Side-chain swaps in a minibinder against YlbF

A methionine near the end of a helix marks one edge of the binding site on YlbF, a cell fate regulator of the YheA/YmcA/DUF963 family from Thermoactinomycetaceae. The binder is a 72-residue helical protein. All structures and binding outcomes here are computed, and none has been measured.

Target sequence: MTTANPYDKAYELARALQNSDEMKGLQTSWHKASQHPDHRRILEQYRQIAGEVQALQMQGRKPRQEMMNELNRLMDEIRSDPQLFQYMEAEVRVGQLMTDIMRILGEPLQEIHKQRAVD

Starting binder: SPELEGAAFFLKFYLKYLSQEIQRVRREIAENPDGEEAEANRNLLEWLEFRKARVSAKYDRVLAEMAEEERQ

In silico complex, binder last:
Amino acid sequence: MTTANPYDKAYELARALQNSDEMKGLQTSWHKASQHPDHRRILEQYRQIAGEVQALQMQGRKPRQEMMNELNRLMDEIRSDPQLFQYMEAEVRVGQLMTDIMRILGEPLQEIHKQRAVD
Amino acid sequence: SPELEGAAFFLKFYLKYLSQEIQRVRREIAENPDGEEAEANRNLLEWLEFRKARVSAKYDRVLAEMAEEERQ
């Protein structure tokens, strides 16, 4: 009948994300973990170092051993605390949900670029 | 700012998606290098790698802007 409006569907997707079990779980676990100052500091340190490692890996560069040792130490500390571990698990689930959505949205563009460029 | 944080959030997962797709397409080419779809996959891989480089540069700029905001 009518062609779907991509912007209307994008807003519908945003609402579905906001109401998803994955996002609600992330919100709840962050709330619990962030009430303790030591937990907030650990998570902030983890995010900073993990971001630096990710940036280096995207550039094809290897992170220094000291950086990897600190990342692993923070990961072990997070895994040993139930509230931090629950938050980290929620982050992983949201991350998987987001990358699955990006794959769905990206499929039309990938299909175009399977074809040989003209001109 | 909330705009920068939103951009960083989106770009983080977009880069992860691009990296996963690059690895997937590389595997498909390696598993069937002379197959019917091999040329299409090589074209796609070239575009994905180009796209990842551009998005990675944008992500780095957004992170740098966020770091500057935190210092003020």
């Amino acid at each position: 009948m009518t062609t779907a409006n991509p912007y209307d569907k994008a807003y519908e997707l945003a609402r579905a994300l906001q109401n998803s079990d994955e996002m609600k779980g992330l919100q709840t676990s962050w709330h619990k973990a962030s009430q303790h100052p030591d937990h907030r500091r650990i998570l902030e340190q983890y995010r900073q170092i993990a971001g630096e490692v990710q940036a280096l890996q995207m550039q094809g560069r290897k992170p220094r051993q000291e950086m990897m040792n600190e990342l692993n130490r923070l990961m072990d500390e997070i895994r040993s605390d139930p509230q931090l571990f629950q938050y980290m698990e929620a982050e992983v689930r949201v991350g998987q949900l987001m990358t699955d959505i990006m794959r769905i949205l990206g499929e039309p563009l990938q299909e175009i670029h399977k074809q040989r460029a003209v001109d | 700012s909330p705009e920068l944080e939103g951009a960083a959030f989106f770009l983080k997962f977009y880069l992860k998606y691009l990296s996963q797709e690059i690895q997937r397409v590389r595997r498909e080419i390696a598993e069937n290098p002379d197959g019917e779809e091999a040329e299409a996959n090589r074209n796609l891989l070239e575009w994905l790698e180009f796209r990842k480089a551009r998005v990675s540069a944008k992500y780095d700029r957004v992170l740098a802007e966020m770091a500057e905001e935190e210092r003020q």

At the start, binder L15 rests on that methionine, target M58. Binder F9, F10, F13 and Y17 cover the target's G95 to R103 stretch, while binder Y17, E21 and R24 hydrogen-bond to target Q110. On the second helix, binder L44 and W47 meet the target from L109 to K114. Every swap is in the binder, and each design is compared with the current lead, initially the starting sequence.

L15A+Y17R is predicted to bind far more weakly, and no reliable pose emerges. The swaps shorten the leucine on target M58 and replace the tyrosine that lay against target M102 and R103 and bonded to Q110. An arginine beside target R103 may be repelled, though either swap could be responsible.

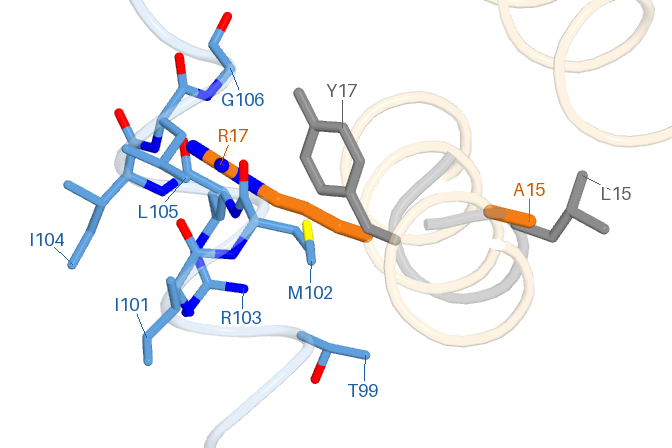
L15A+Y17R laid onto the earlier pose near target M102 and R103, with old side chains gray, new ones orange and target residues blue. Dashes in these pictures mark polar contacts in a single prediction; only those that persist from model to model count as bonds in the text.

L15G+K16R outperforms in silico and becomes the current lead. Both new residues touch the target only lightly, G15 at M58 and R16 at Q54, G95 and T99. Elsewhere, binder K12 gains a backbone hydrogen bond with target Q54, binder Y59 meets the same residue, and binder S56 reaches target M58. Removing the leucine may let the helices settle closer.

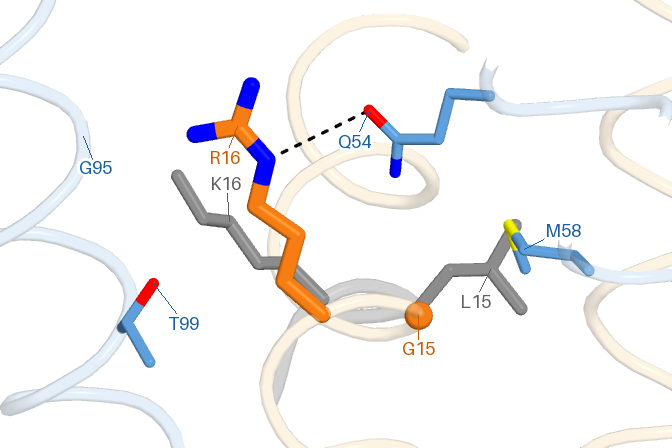
L15G+K16R with target Q54, M58, G95 and T99.

W47M+S56Y brings a large predicted loss, with no dependable placement on the target. Binder W47 had offered a broad ring to target H113, and S56 had fitted against target M58. Losing the ring or crowding the methionine could each explain the result.

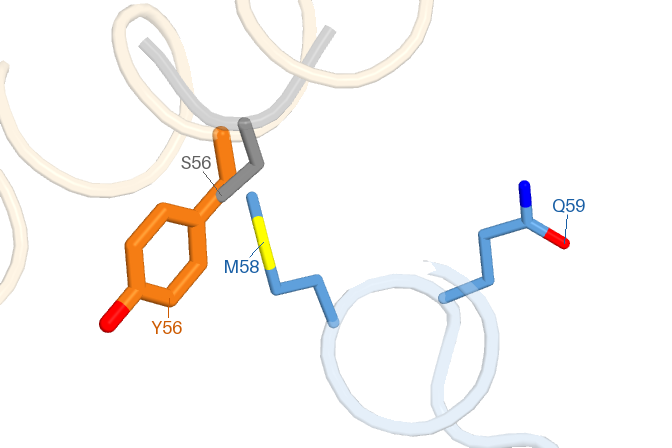
S56Y beside target M58 and Q59.

With F9N+R24E, predicted binding is reduced. Binder F9 had covered the nonpolar target V94 and M98, and R24 had hydrogen-bonded to target Q110. Neither replacement keeps a steady contact, so the design loses a hold at each end of its first helix.

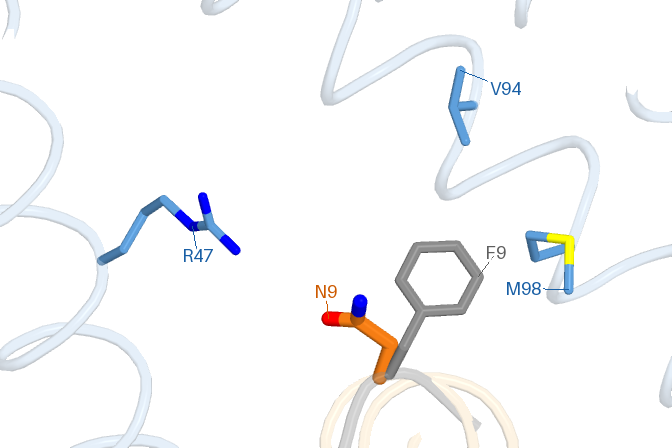
F9N near target R47, V94 and M98.

N43S+W47F underperforms in silico. Where the asparagine made only light contact, binder S43 hydrogen-bonds to target R116 and the H113 backbone and touches A117. Binder F47 still lies against target H113. The contacts do not explain the loss, though the smaller ring may cover the histidine less well.

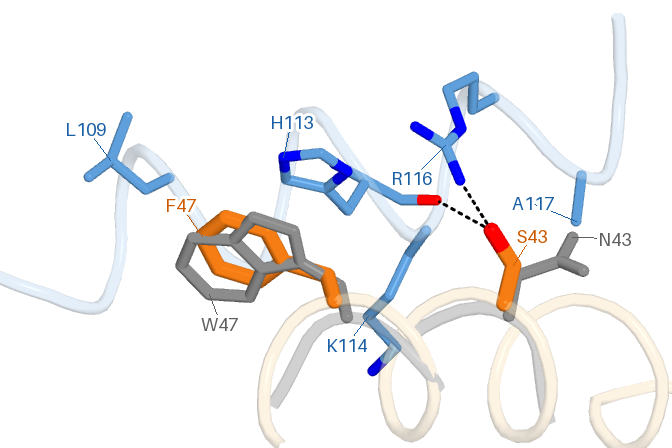
N43S+W47F with target L109, H113, K114, R116 and A117.

E21D+K52R is predicted to bind more weakly. Binder D21 keeps the hydrogen bond to target Q110 but loses the salt bridge with target R103, while R52 rests on target M58 as the lysine did. Aspartate, one carbon shorter than glutamate, probably cannot serve both partners.

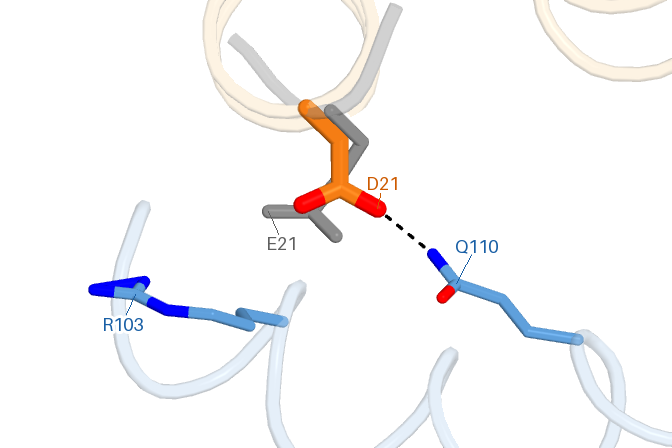
E21D with target R103 and Q110.

K52R+S56A gives a predicted gain and becomes the current lead. Both positions stay on target M58, binder Y59 leaves that methionine and gains target G51, and binder L63 also reaches G51. Alanine favors a helix and suits a nonpolar neighbor, which may help. The result also points to E21D as the likelier cause of the preceding loss.

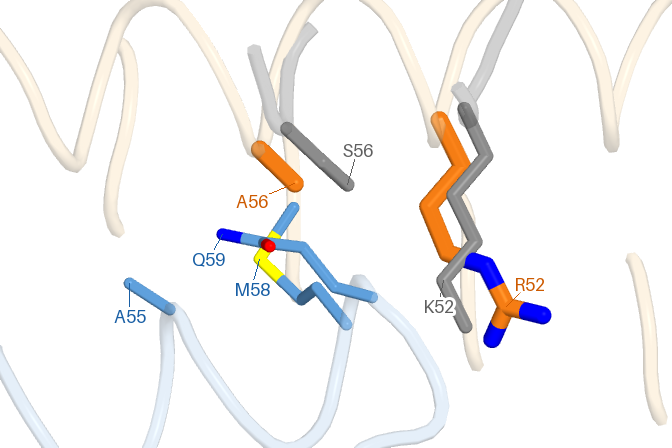
K52R+S56A beside target A55, M58 and Q59.

Y14S+E70Q leaves predicted binding essentially unchanged, and the current lead stands. Binder S14 only grazes target M102, which the tyrosine had leaned on, and Q70 makes a faint new contact with target E44. Either both positions matter little or their effects cancel.

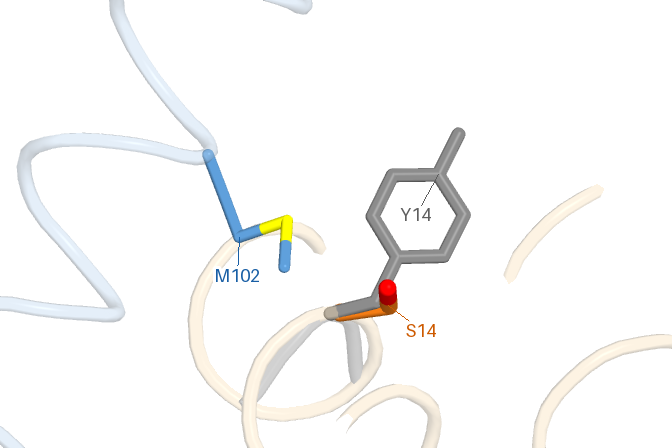
Y14S next to target M102.

G15V+R16N underperforms by a wide margin in silico. Binder V15 loses the glycine's light contacts with target Q54 and M58, and N16 no longer reaches target G95 or T99. Binder F13 gains target M102, but F9 comes off target M98, and K12 loses its backbone bond with target Q54 and its salt bridge with target E91. A branched side chain at position 15 may displace the helix.

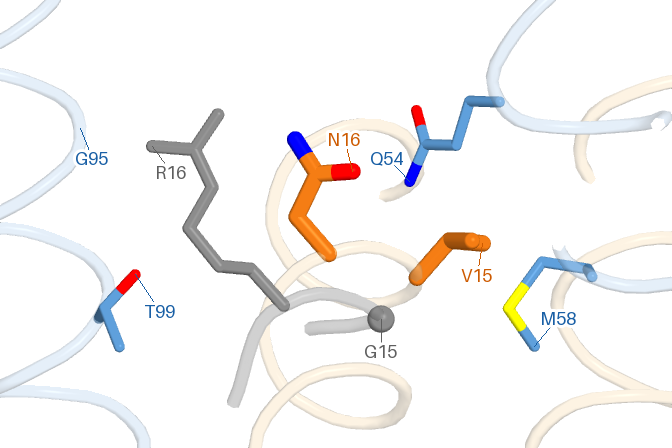
G15V+R16N with target Q54, M58, G95 and T99.

For Y17Q+Q20W, predicted binding is sharply reduced. Binder Q17 still meets target M102 and R103 but no longer bonds to Q110, and W20 gives up the glutamine's hydrogen bond to target R103. Binder E21 and R24 lose their bonds to this pair as well. Disruption of the whole polar network probably outweighs a new contact between binder K12 and target Q54.

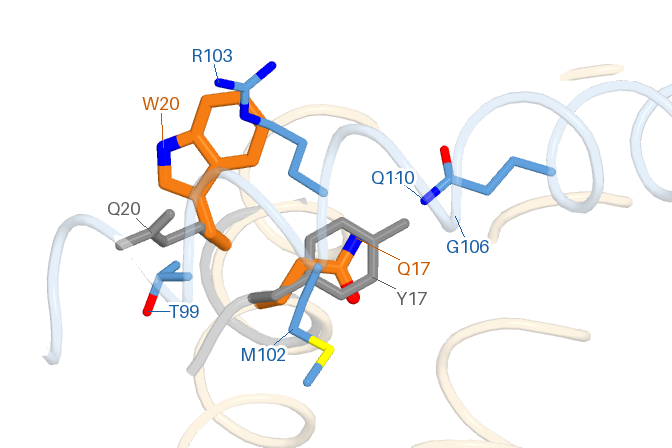
Y17Q+Q20W with target T99, M102, R103, G106 and Q110.

Q20H+L63A is a large predicted loss. Binder H20 merely brushes target T99, without the bond to R103, and A63 leaves target G51. Binder Y59 shifts from target G51 and Q54 to M58, D60 gains a hydrogen bond to target Q59, and V55 loses target M58. A glycine leaves a hollow on a helix surface, which leucine plausibly fills better than alanine.

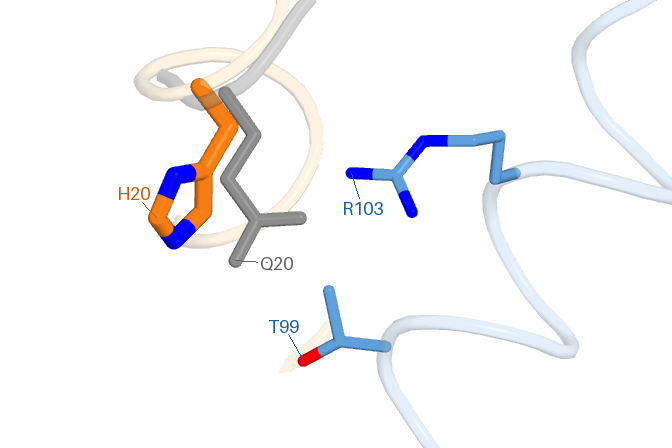
Q20H near target T99 and R103.

A40L+A67G is predicted to bind more weakly. Binder L40 sits against target K114 as the alanine did, and G67 loses a slight contact with target Q48. These small changes leave the cause unclear, although glycine may loosen the second helix.

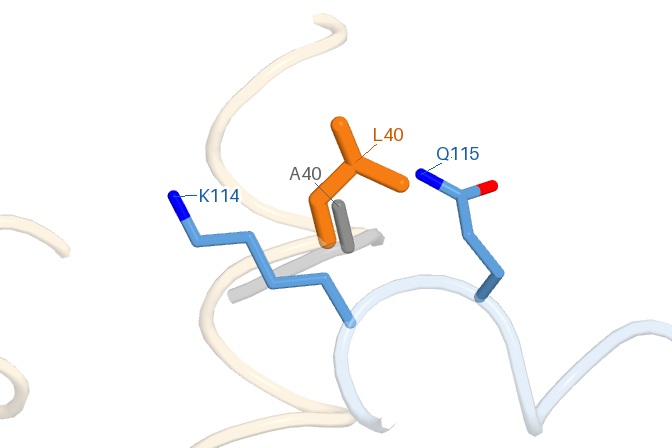
A40L beside target K114 and Q115.

Predicted binding is improved by F13N+A40G, which becomes the current lead. The phenylalanine lay on target G95 and M98, whereas binder N13 lies on target M98 and M102. Binder G40 only skims target H113 and K114. Binder Y17 gains target T99, A56 gains target Q59, and L63 forms a backbone hydrogen bond with target Q48, although V55 leaves target M58. Less bulk may allow a closer fit overall.

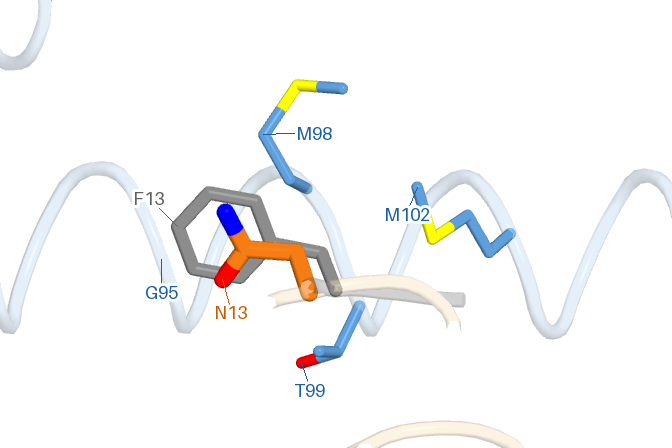
F13N with target G95, M98, T99 and M102.

N13F+A56S, which restores two starting residues, is predicted to bind far more weakly. Binder F13 returns to target G95 and M98, and S56 keeps target M58 but loses Q59. Binder Y17 parts from target T99, and L63 from target Q48. This supports keeping N13 and A56 together, without separating their contributions.

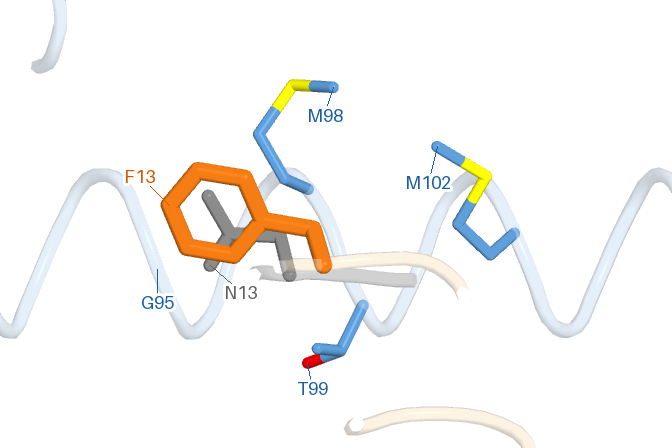
N13F with target G95, M98, T99 and M102.

Y59L+D60E outperforms in silico and becomes the current lead. Of the tyrosine's contacts with target G51, Q54 and A55, binder L59 keeps only A55. Where the aspartate made glancing contact, binder E60 rests on target A55, hydrogen-bonds to Q59 and forms a salt bridge with R61. Its extra reach is a plausible source of the gain. Binder K12 also trades its salt bridge with target E91 for a bond to the target R47 backbone.

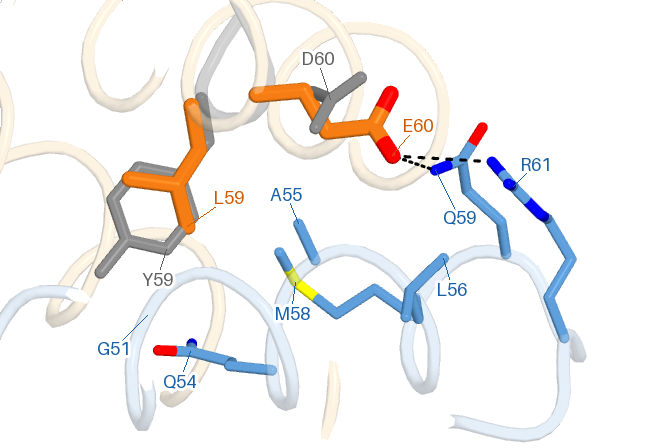
Y59L+D60E with target G51, Q54, A55, M58, Q59 and R61.

S19T+E65A makes no appreciable difference to predicted binding and is not carried forward. Binder position 19 stays at the fringe of target M58, and position 65 has no lasting target contact with either side chain.

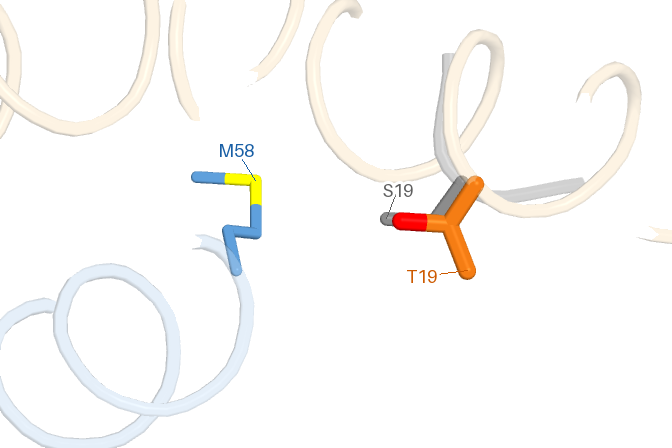
S19T near target M58.

Y17F+R52V results in a predicted loss. Binder F17 stays on target M102 and R103, but loses T99 and, lacking a hydroxyl, the bond to Q110. Binder V52 touches target M58 but cannot make the arginine's hydrogen bond to its backbone. Binder V55 regains target M58, which apparently does not compensate for the missing bonds.

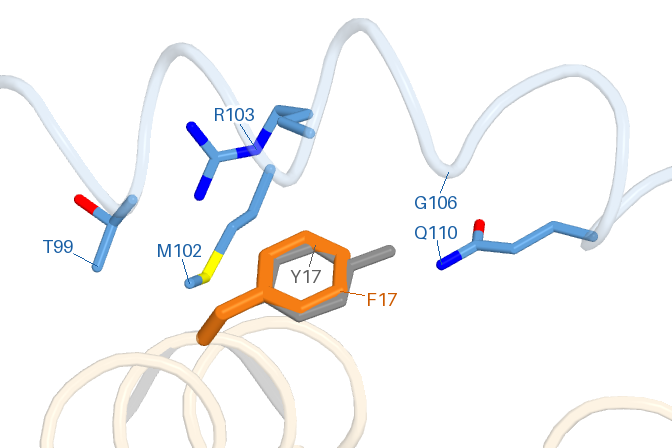
Y17F with target T99, M102, R103, G106 and Q110.

The best design overall carries L15G+K16R, K52R+S56A, F13N+A40G and Y59L+D60E. It is predicted to bind far more tightly than the start, with a confidently modelled interface.

Final binder: SPELEGAAFFLKNYGRYLSQEIQRVRREIAENPDGEEAEGNRNLLEWLEFRRARVAAKLERVLAEMAEEERQ

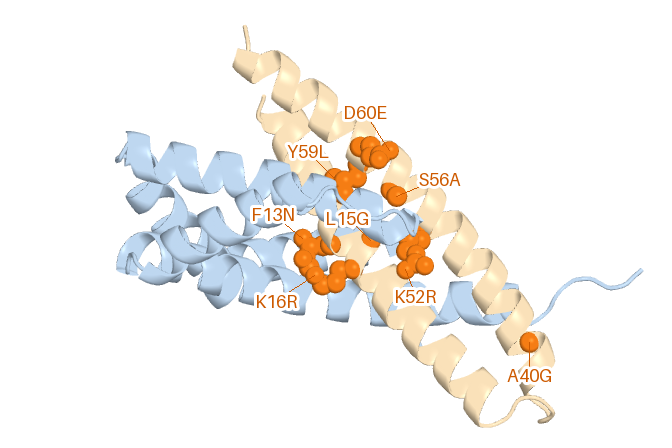
The whole final complex, with the target pale blue, the binder pale orange and side chains that differ from the start as orange spheres.

The predictions favor a binder that pairs nonpolar cover with polar side chains long enough to reach their partners, although the paired swaps leave individual contributions uncertain. Binder F9, F10 and the compact N13 cover target V94, M98 and M102. Target R103 and Q110 are best served by a network of binder Y17, Q20, E21 and R24, and target H113 by the broad ring of binder W47. Around target M58, the models prefer small residues at binder positions 15 and 56, with R52 bonding to the target backbone. Binder L63 lies over target G51, and E60 reaches target Q59 and R61.

The predictions argue against bulk at binder positions 13, 15 and 56, against replacing Y17 or W47, and against swaps that break the bonds to target R103 and Q110. Binder positions 14, 19, 65 and 70 appear tolerant of the swaps tried.